The target was a bacterial ferredoxin with this sequence: MTYVVDEKCIKCKLMDCVEVCPVDCFYEGENMLVIHPDECIDCGVCEPECPIEAIHPDTEENMEKWAEINRVYSEKWPNIKEKKEPPADSKDWENVENKFENYFSEKAG

The starting minibinder had this sequence: GPPSAKELRKLAKLRERLERQGLMSAIRMLFEAYRREIRYYERRYREEGDPVYLRDVERVKRKMEKYVEIIRIYLNEEERREFERILADVMSQ

A model of the two together, with the target as the first chain:
């Protein structure tokens, strides 16, 4: 069991979740954060802290894609332990649809 | 060494979440979920013989050990005794 970050995080990266993760299992891409499924201890404290509700348990329906994305990129991107300022335009992206298809970046943060 | 102010804030959030669900009940449910996952991989190993499933068992055990380490930091003596009973009970199943 783990938690996963879905596409709502893309171009938002609000980072409230980084402040509360007791095992620092978040990894930073250029425009998204992901959770390392092997490091996550299933505590769930990050889920209610995300203002845009981008974080879900991996058992929630339709999370298989995001579980794979989180595993792949948590093994490639650098670990982030301290909150940084969100992107200046993060609020512009909070309600944009289909962000994975249109805006996802494979680049590290 | 003692935890930093940032680490203490992170632990407080964990405790708040657990307490909303009933502290010891939430801990039991989480460890039972770890136990079910371990049993799943142990069964897959018995059925298929692939050593990857033994590595999965060890991975889940390490997650549990990390959680135990974290929880113990802020439990008082009475809470710690109850926590240890729960852990022993779950692991005996």
């Amino acid at each position: 069991m783990t938690y996963v970050v879905d596409e709502k995080c893309i171009k938002c990266k609000l980072m409230d979740c980084v402040e509360v993760c007791p095992v620092d299992c978040f990894y930073e891409g250029e425009n998204m954060l992901v959770i390392h499924p092997d490091e996550c201890i299933d505590c769930g404290v990050c889920e209610p802290e995300c203002p845009i509700e981008a974080i879900h348990p991996d058992t929630e329906e339709n999370m298989e894609k995001w579980a794979e994305i989180n595993r792949v990129y948590s093994e490639k991107w650098p670990n982030i332990k301290e909150k940084k300022e969100p992107p200046a335009d993060s609020k512009d992206w909070e309600n944009v649809e289909n962000k994975f298809e249109n805006y996802f970046s494979e680049k590290a943060g | 060494g003692p935890p930093s102010a940032k680490e203490l804030r992170k632990l407080a959030k964990l405790r708040e979440r657990l307490e909303r669900q009933g502290l010891m009940s939430a801990i039991r449910m989480l460890f039972e979920a770890y136990r079910r996952e371990i049993r799943y991989y142990e069964r897959r190993y018995r059925e298929e013989g692939d050593p990857v499933y033994l590595r999965d068992v060890e991975r889940v055990k390490r997650k549990m050990e990390k959680y135990v380490e974290i929880i113990r930091i802020y439990l008082n003596e009475e809470e710690r005794r109850e926590f240890e009973r729960i852990l022993a009970d779950v692991m005996s199943q």

All structures and binding effects here are model predictions, and experiments might show something different.

The first design carried K6R, in helix 1 of the binder, where Lys6 lay against the target's Glu82 and formed a salt bridge with it. The mutation left the design a stronger predicted binder, and it became the current lead. Arg6 kept Glu82, added a salt bridge to Asp24, and rested against Lys81 while hydrogen bonding to its backbone. The broad guanidinium group can engage several partners at once, which probably explained the gain. Its neighbours on the binder adjusted too: Lys10 gave up Val20 and Pro22 for a hydrogen bond to the Val18 backbone, Lys13 moved its salt bridge from Glu49 to Glu19, and Leu14 picked up Pro22.

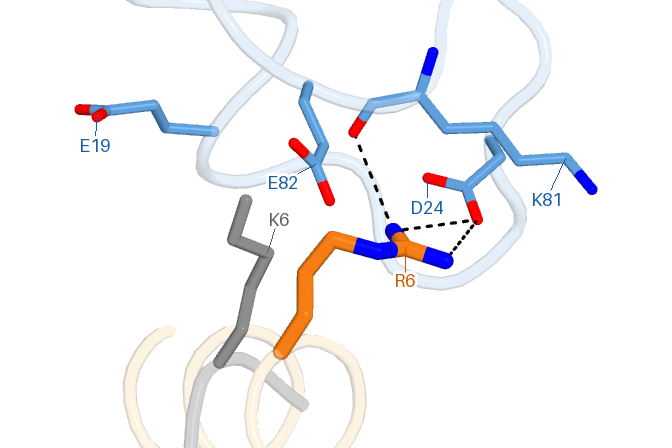
K6R, with the old side chain in gray, the new one in orange, and target residues Glu19, Asp24, Lys81 and Glu82 in blue. These views use one predicted model apiece and draw its polar contacts as dashes; some don't hold up in repeat predictions, and the text doesn't count them.

Two turns along the same helix, L14M replaced a leucine that touched the target's Pro22, Cys43 and Val45. The prediction was that binding would be badly compromised if this mutation were made. The variant could not be placed on the target with confidence, so there were no new contacts to read. Methionine is also hydrophobic, but it is longer and more flexible, and this patch may have needed the compact, branched shape of leucine.

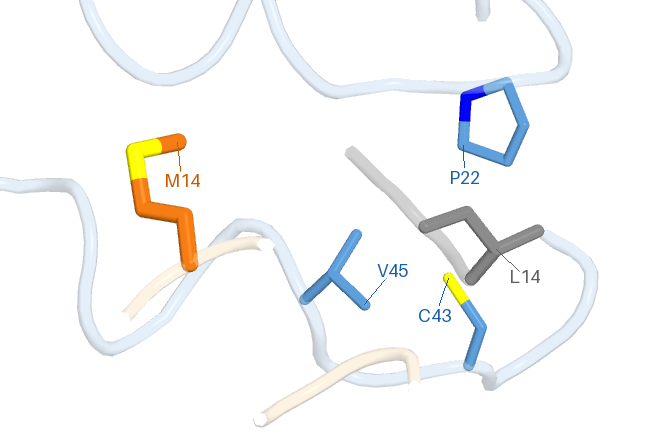
L14M laid onto the earlier design's pose, beside target residues Pro22, Cys43 and Val45.

R17F changed a helix 1 arginine that, in the current lead, lay across the target's Val45 and paired with Glu49. Phenylalanine here strengthened predicted binding, and the design carrying both K6R and R17F became the current lead. The salt bridge was gone, but the ring settled over the target's Gly44 and Val45, and the binder's Glu37 gained contact with the target's Met1. Glycine leaves the backbone exposed to a flat ring, and covering that surface was plausibly worth more than the charge pair.

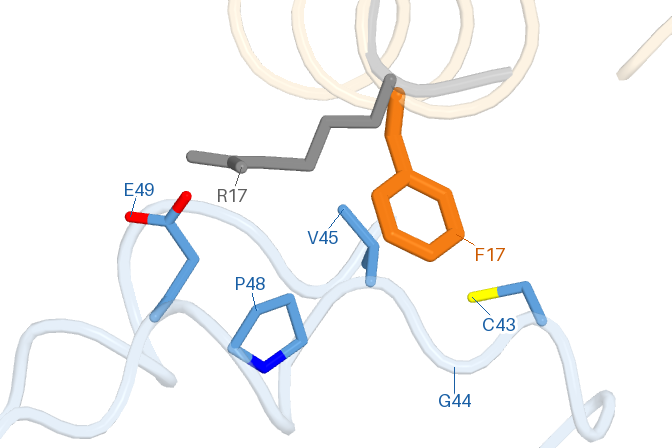
R17F with target residues Cys43, Gly44, Val45, Pro48 and Glu49.

Next came L11Y, at a helix 1 leucine that only grazed the target's Pro22. It left the design a far weaker binder in the model, with no reliable bound arrangement. So slight a contact hardly accounted for that result, though the larger ring may have crowded either the target or the binder's own helices.

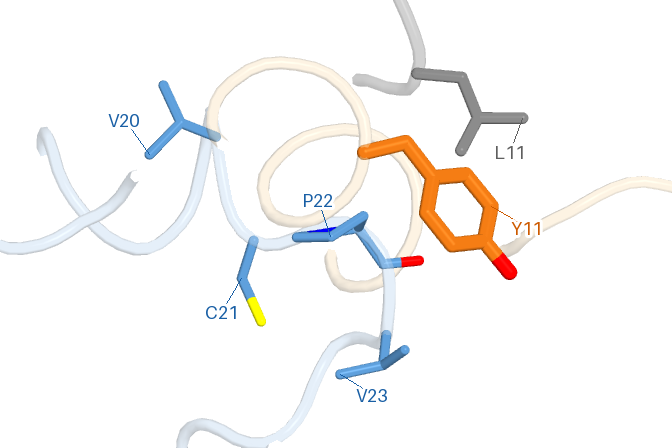
L11Y superposed on the earlier design's pose, with target residues Val20 through Val23.

R6K put lysine back in place of the arginine that bridged the target's Asp24 and Glu82 and lay against the like-charged Lys81. Were this reversal made, binding would be expected to suffer severely. The model found no convincing placement for the variant. The result agreed with the first design, now with Phe17 present, and suggested that positive charge alone was not enough without arginine's reach and hydrogen bonding.

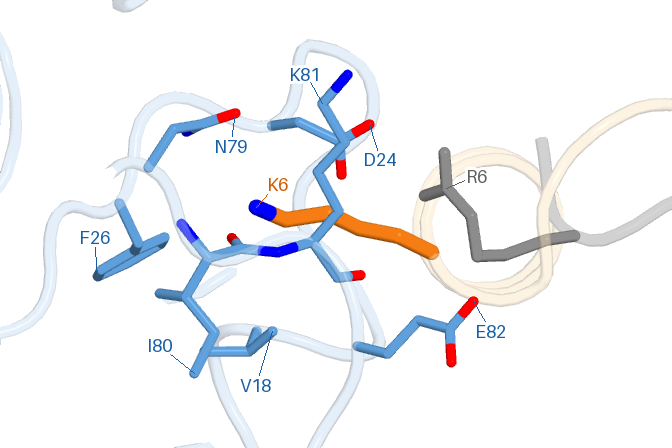
R6K laid onto the earlier design's pose, with target residues including Asp24, Lys81 and Glu82.

In helix 3, K66E reversed the charge of a lysine that ran along the target's Val23 and Ile41. The charge swap greatly weakened predicted binding, and no trustworthy pose emerged. Lysine had probably been using its hydrocarbon stem against these nonpolar residues. Glutamate offers a shorter stem and would also bring negative charge toward an acidic target.

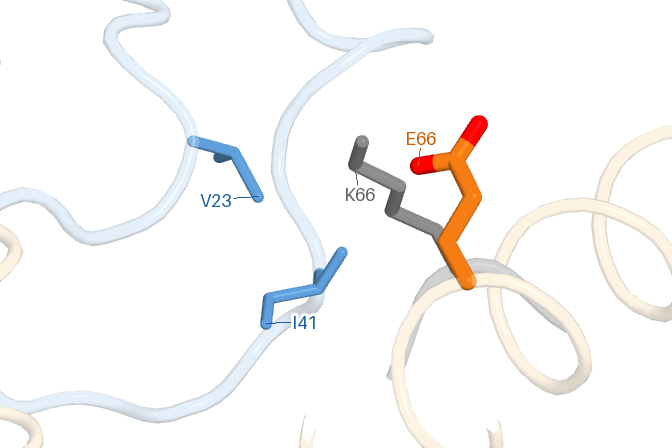
K66E overlaid on the earlier design's pose, next to target residues Val23 and Ile41.

L11N put a small polar residue at the helix 1 leucine that brushed the target's Pro22. This made for a much weaker predicted binder. Asn11 held no lasting contact with the target, although the binder's Ile70 now leaned on Pro22. Since both tyrosine and asparagine did poorly, Leu11 may have mattered mainly for the binder's own packing, and asparagine is also a poor helix former.

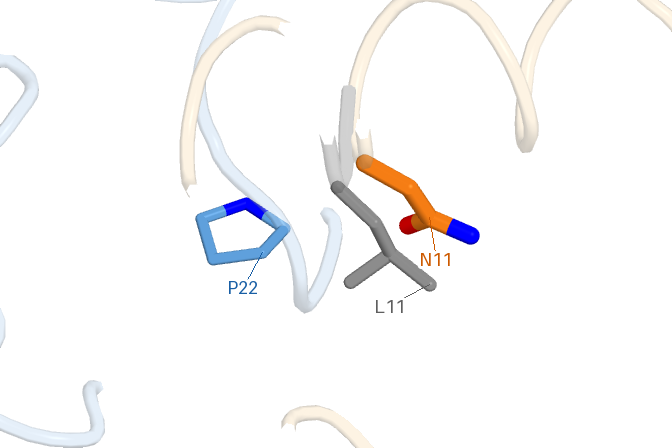
L11N beside the target's Pro22.

K13Y replaced the helix 1 lysine that formed a salt bridge with the target's Glu19. With this mutation, modelled binding was about the same, and the current lead kept its lysine. Tyr13 lay against Glu19 and Val20, so the added surface contact seems to have roughly repaid the lost charge pair.

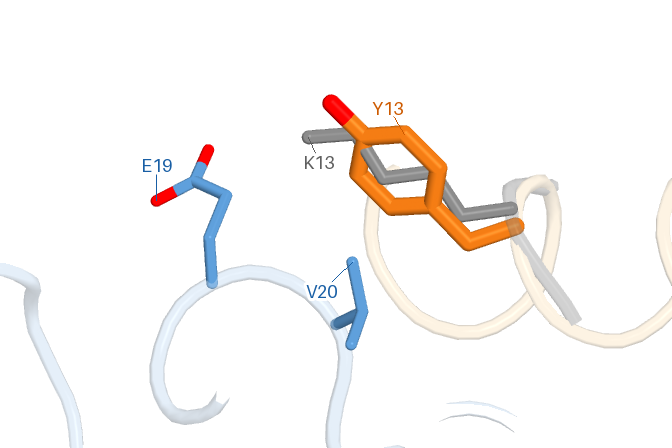
K13Y with target residues Glu19 and Val20.

S25A removed a hydroxyl from helix 2, at a serine with no persistent target contact. Alanine here sharply weakened computed binding. It made no steady contact either, yet the binder shifted on the target. The contacts did not explain the loss, though a serine near the start of a helix can help set the local backbone geometry.

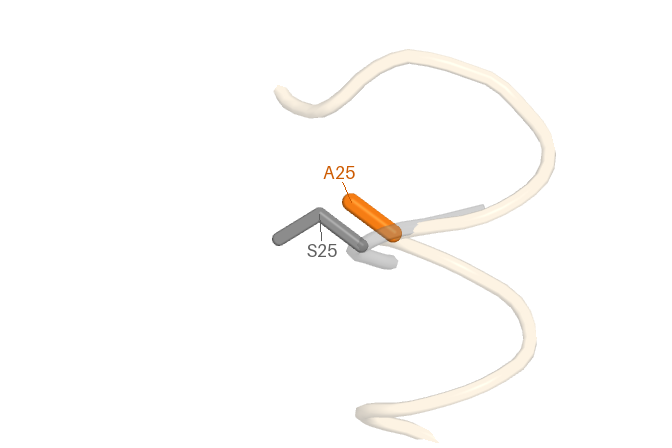
S25A, with the old binder laid onto the new pose and no target residue near enough to draw.

K66L put leucine where the helix 3 lysine met the target's Val23 and Ile41. It left the design a far poorer binder by prediction. The binder adopted a different pose, in which Leu66 had no stable contact with the target. Leucine might seem a natural partner for these residues, but hydrophobicity alone apparently could not replace lysine's length or its charged tip.

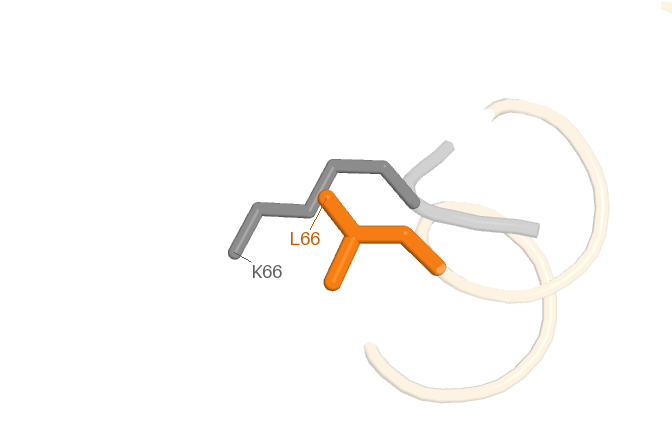
K66L, with the old binder superposed on the new pose and no target residue within drawing range.

R6Q placed a neutral amide at the helix 1 arginine that paired with the target's Asp24 and Glu82. If it were made, the model indicated, binding would be heavily compromised. The pose shifted, and Gln6 touched the target's Asp38 instead. Glutamine can donate hydrogen bonds but cannot form salt bridges, so taken with the lysine result, this site appeared to need both the charge and the shape of arginine.

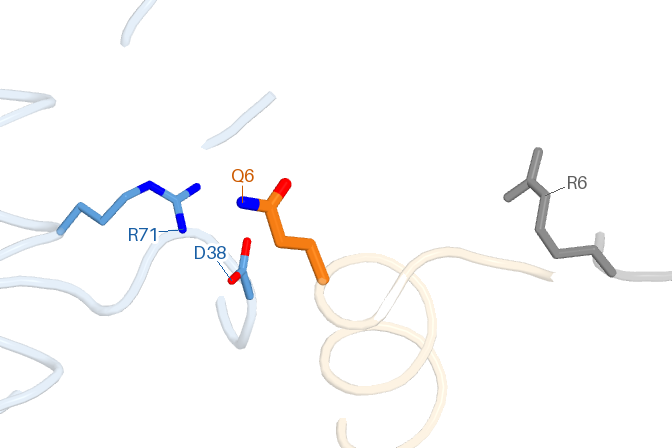
R6Q, with the old binder laid onto the new pose and target residues Asp38 and Arg71 shown.

I70Q altered a helix 3 isoleucine that lightly touched the target's Pro22, Val23 and Ile41. The polar substitution weakened predicted binding by a wide margin. Gln70 did rest against Val23, but an amide in such nonpolar surroundings probably gave up water without finding hydrogen bonds in return.

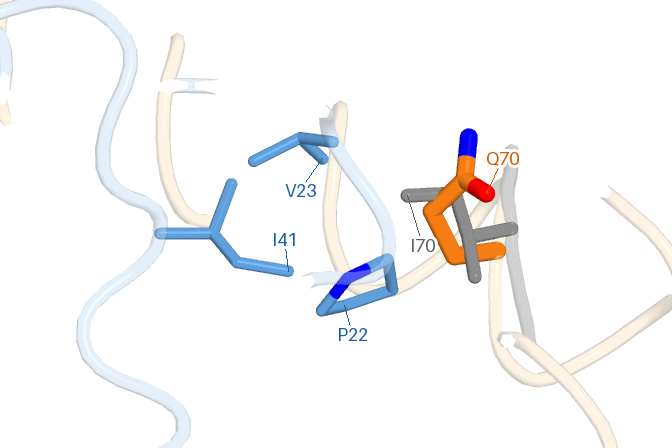
I70Q among target residues Pro22, Val23 and Ile41.

K66V introduced a short, branched side chain at the lysine lying along the target's Val23 and Ile41. The result was a much weaker modelled binder. As with leucine, the pose was different and the new residue made no steady target contact. Valine suits helices poorly, but the simpler reading of all three replacements was that none offered lysine's long stem and positive end.

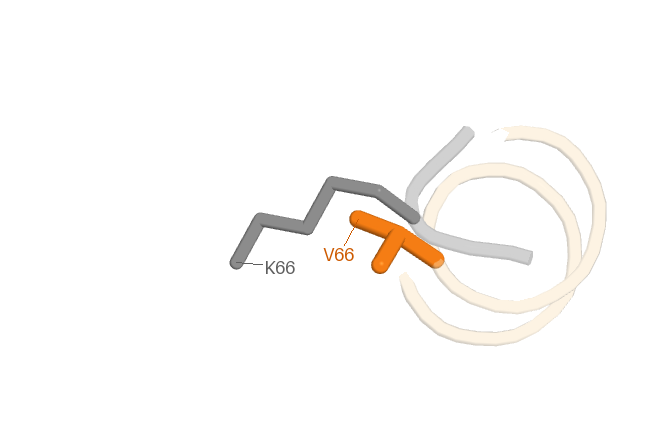
K66V, with the old binder overlaid on the new pose and no target residue close enough to show.

In helix 2, E37F replaced a glutamate that touched the target's Met1 and hydrogen bonded to its backbone, while sitting near the like-charged Asp42. Binding would be expected to fall steeply if this change were made. No dependable pose was found. Any relief of repulsion was presumably outweighed by the lost hydrogen bond, or by the difficulty of fitting a ring there.

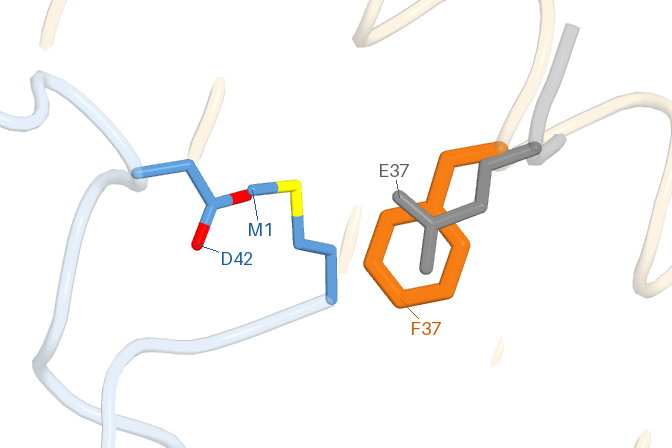
E37F laid onto the earlier design's pose, with target residues Met1 and Asp42.

F31L, also in helix 2, trimmed a phenylalanine that had no sustained contact with the target. The smaller residue strengthened predicted binding, and it joined K6R and R17F in the current lead. Leu31 did not engage the target either, and the only new contact was between the binder's Lys13 and the target's Val20. The effect was probably indirect, perhaps through a better fit between the binder's helices.

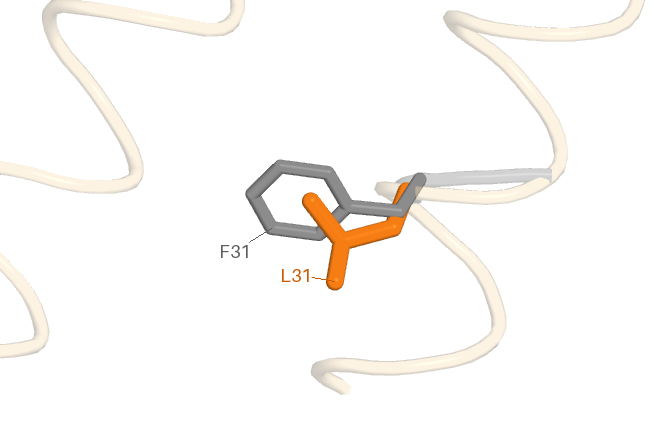
F31L, with no target residue near enough to be drawn.

L14K put a charge at the helix 1 leucine that now sat against the target's Pro22 and Cys43. It left the design a far weaker predicted binder, and the model could not settle on a pose. Burying an amino group on this nonpolar patch would likely be costly, and since methionine had also fared badly, shape seemed to matter along with hydrophobicity.

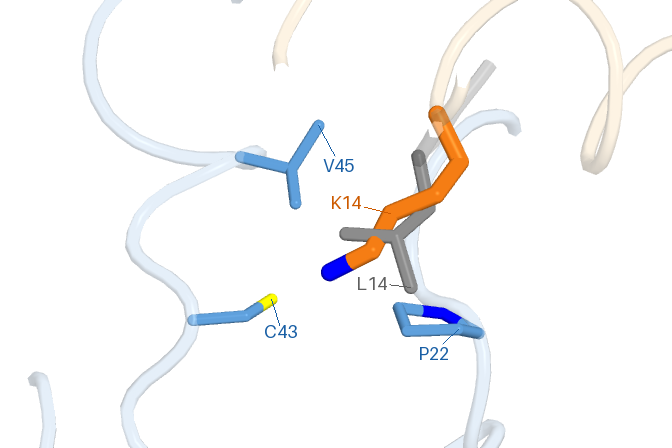
L14K with target residues Pro22, Cys43 and Val45.

The best design overall combined K6R, R17F and F31L. It ranked far above the start in predicted binding, and its interface was modelled with confidence.

Its sequence was: GPPSARELRKLAKLREFLERQGLMSAIRMLLEAYRREIRYYERRYREEGDPVYLRDVERVKRKMEKYVEIIRIYLNEEERREFERILADVMSQ

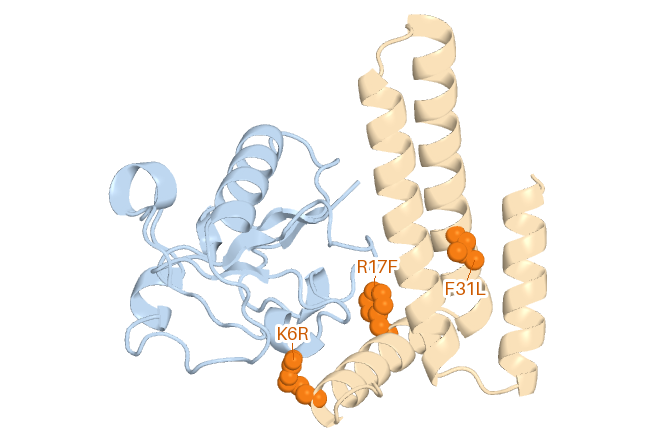
The whole final complex, with the target in pale blue, the binder in pale orange and the side chains that differ from the start as orange spheres.

Taken together, the predictions favored a binder that covered the target's nonpolar surface around Pro22, Val23, Ile41, Cys43 and Val45 and met the surrounding acidic residues with positive charge. On helix 1, that meant arginine at position 6 to span the target's Asp24 and Glu82, leucine at 14 against Pro22 and Cys43, and phenylalanine at 17 over Gly44 and Val45. Position 13 accepted either lysine or tyrosine. On the other helices, the model preferred glutamate at 37 for the target's Met1 backbone, lysine at 66 along Val23 and Ile41, and isoleucine over glutamine at 70.

Other binder residues shared the final interface but were never varied, so their preferences remained untested. Lys10 and Lys63 bound the target's backbone and paired with its Asp24 and Asp42, respectively. Leu30, Tyr34 and Tyr67 gathered around the target's Ile41 and Asp42, and Arg59 lay against its Asp38.

The predictions disfavored shorter side chains at binder positions 6 and 66, a charged or more flexible one at 14, and an aromatic ring at 37. They also argued against treating residues with little or no target contact as free to change, favoring leucine at 11, serine at 25, and leucine over phenylalanine at 31.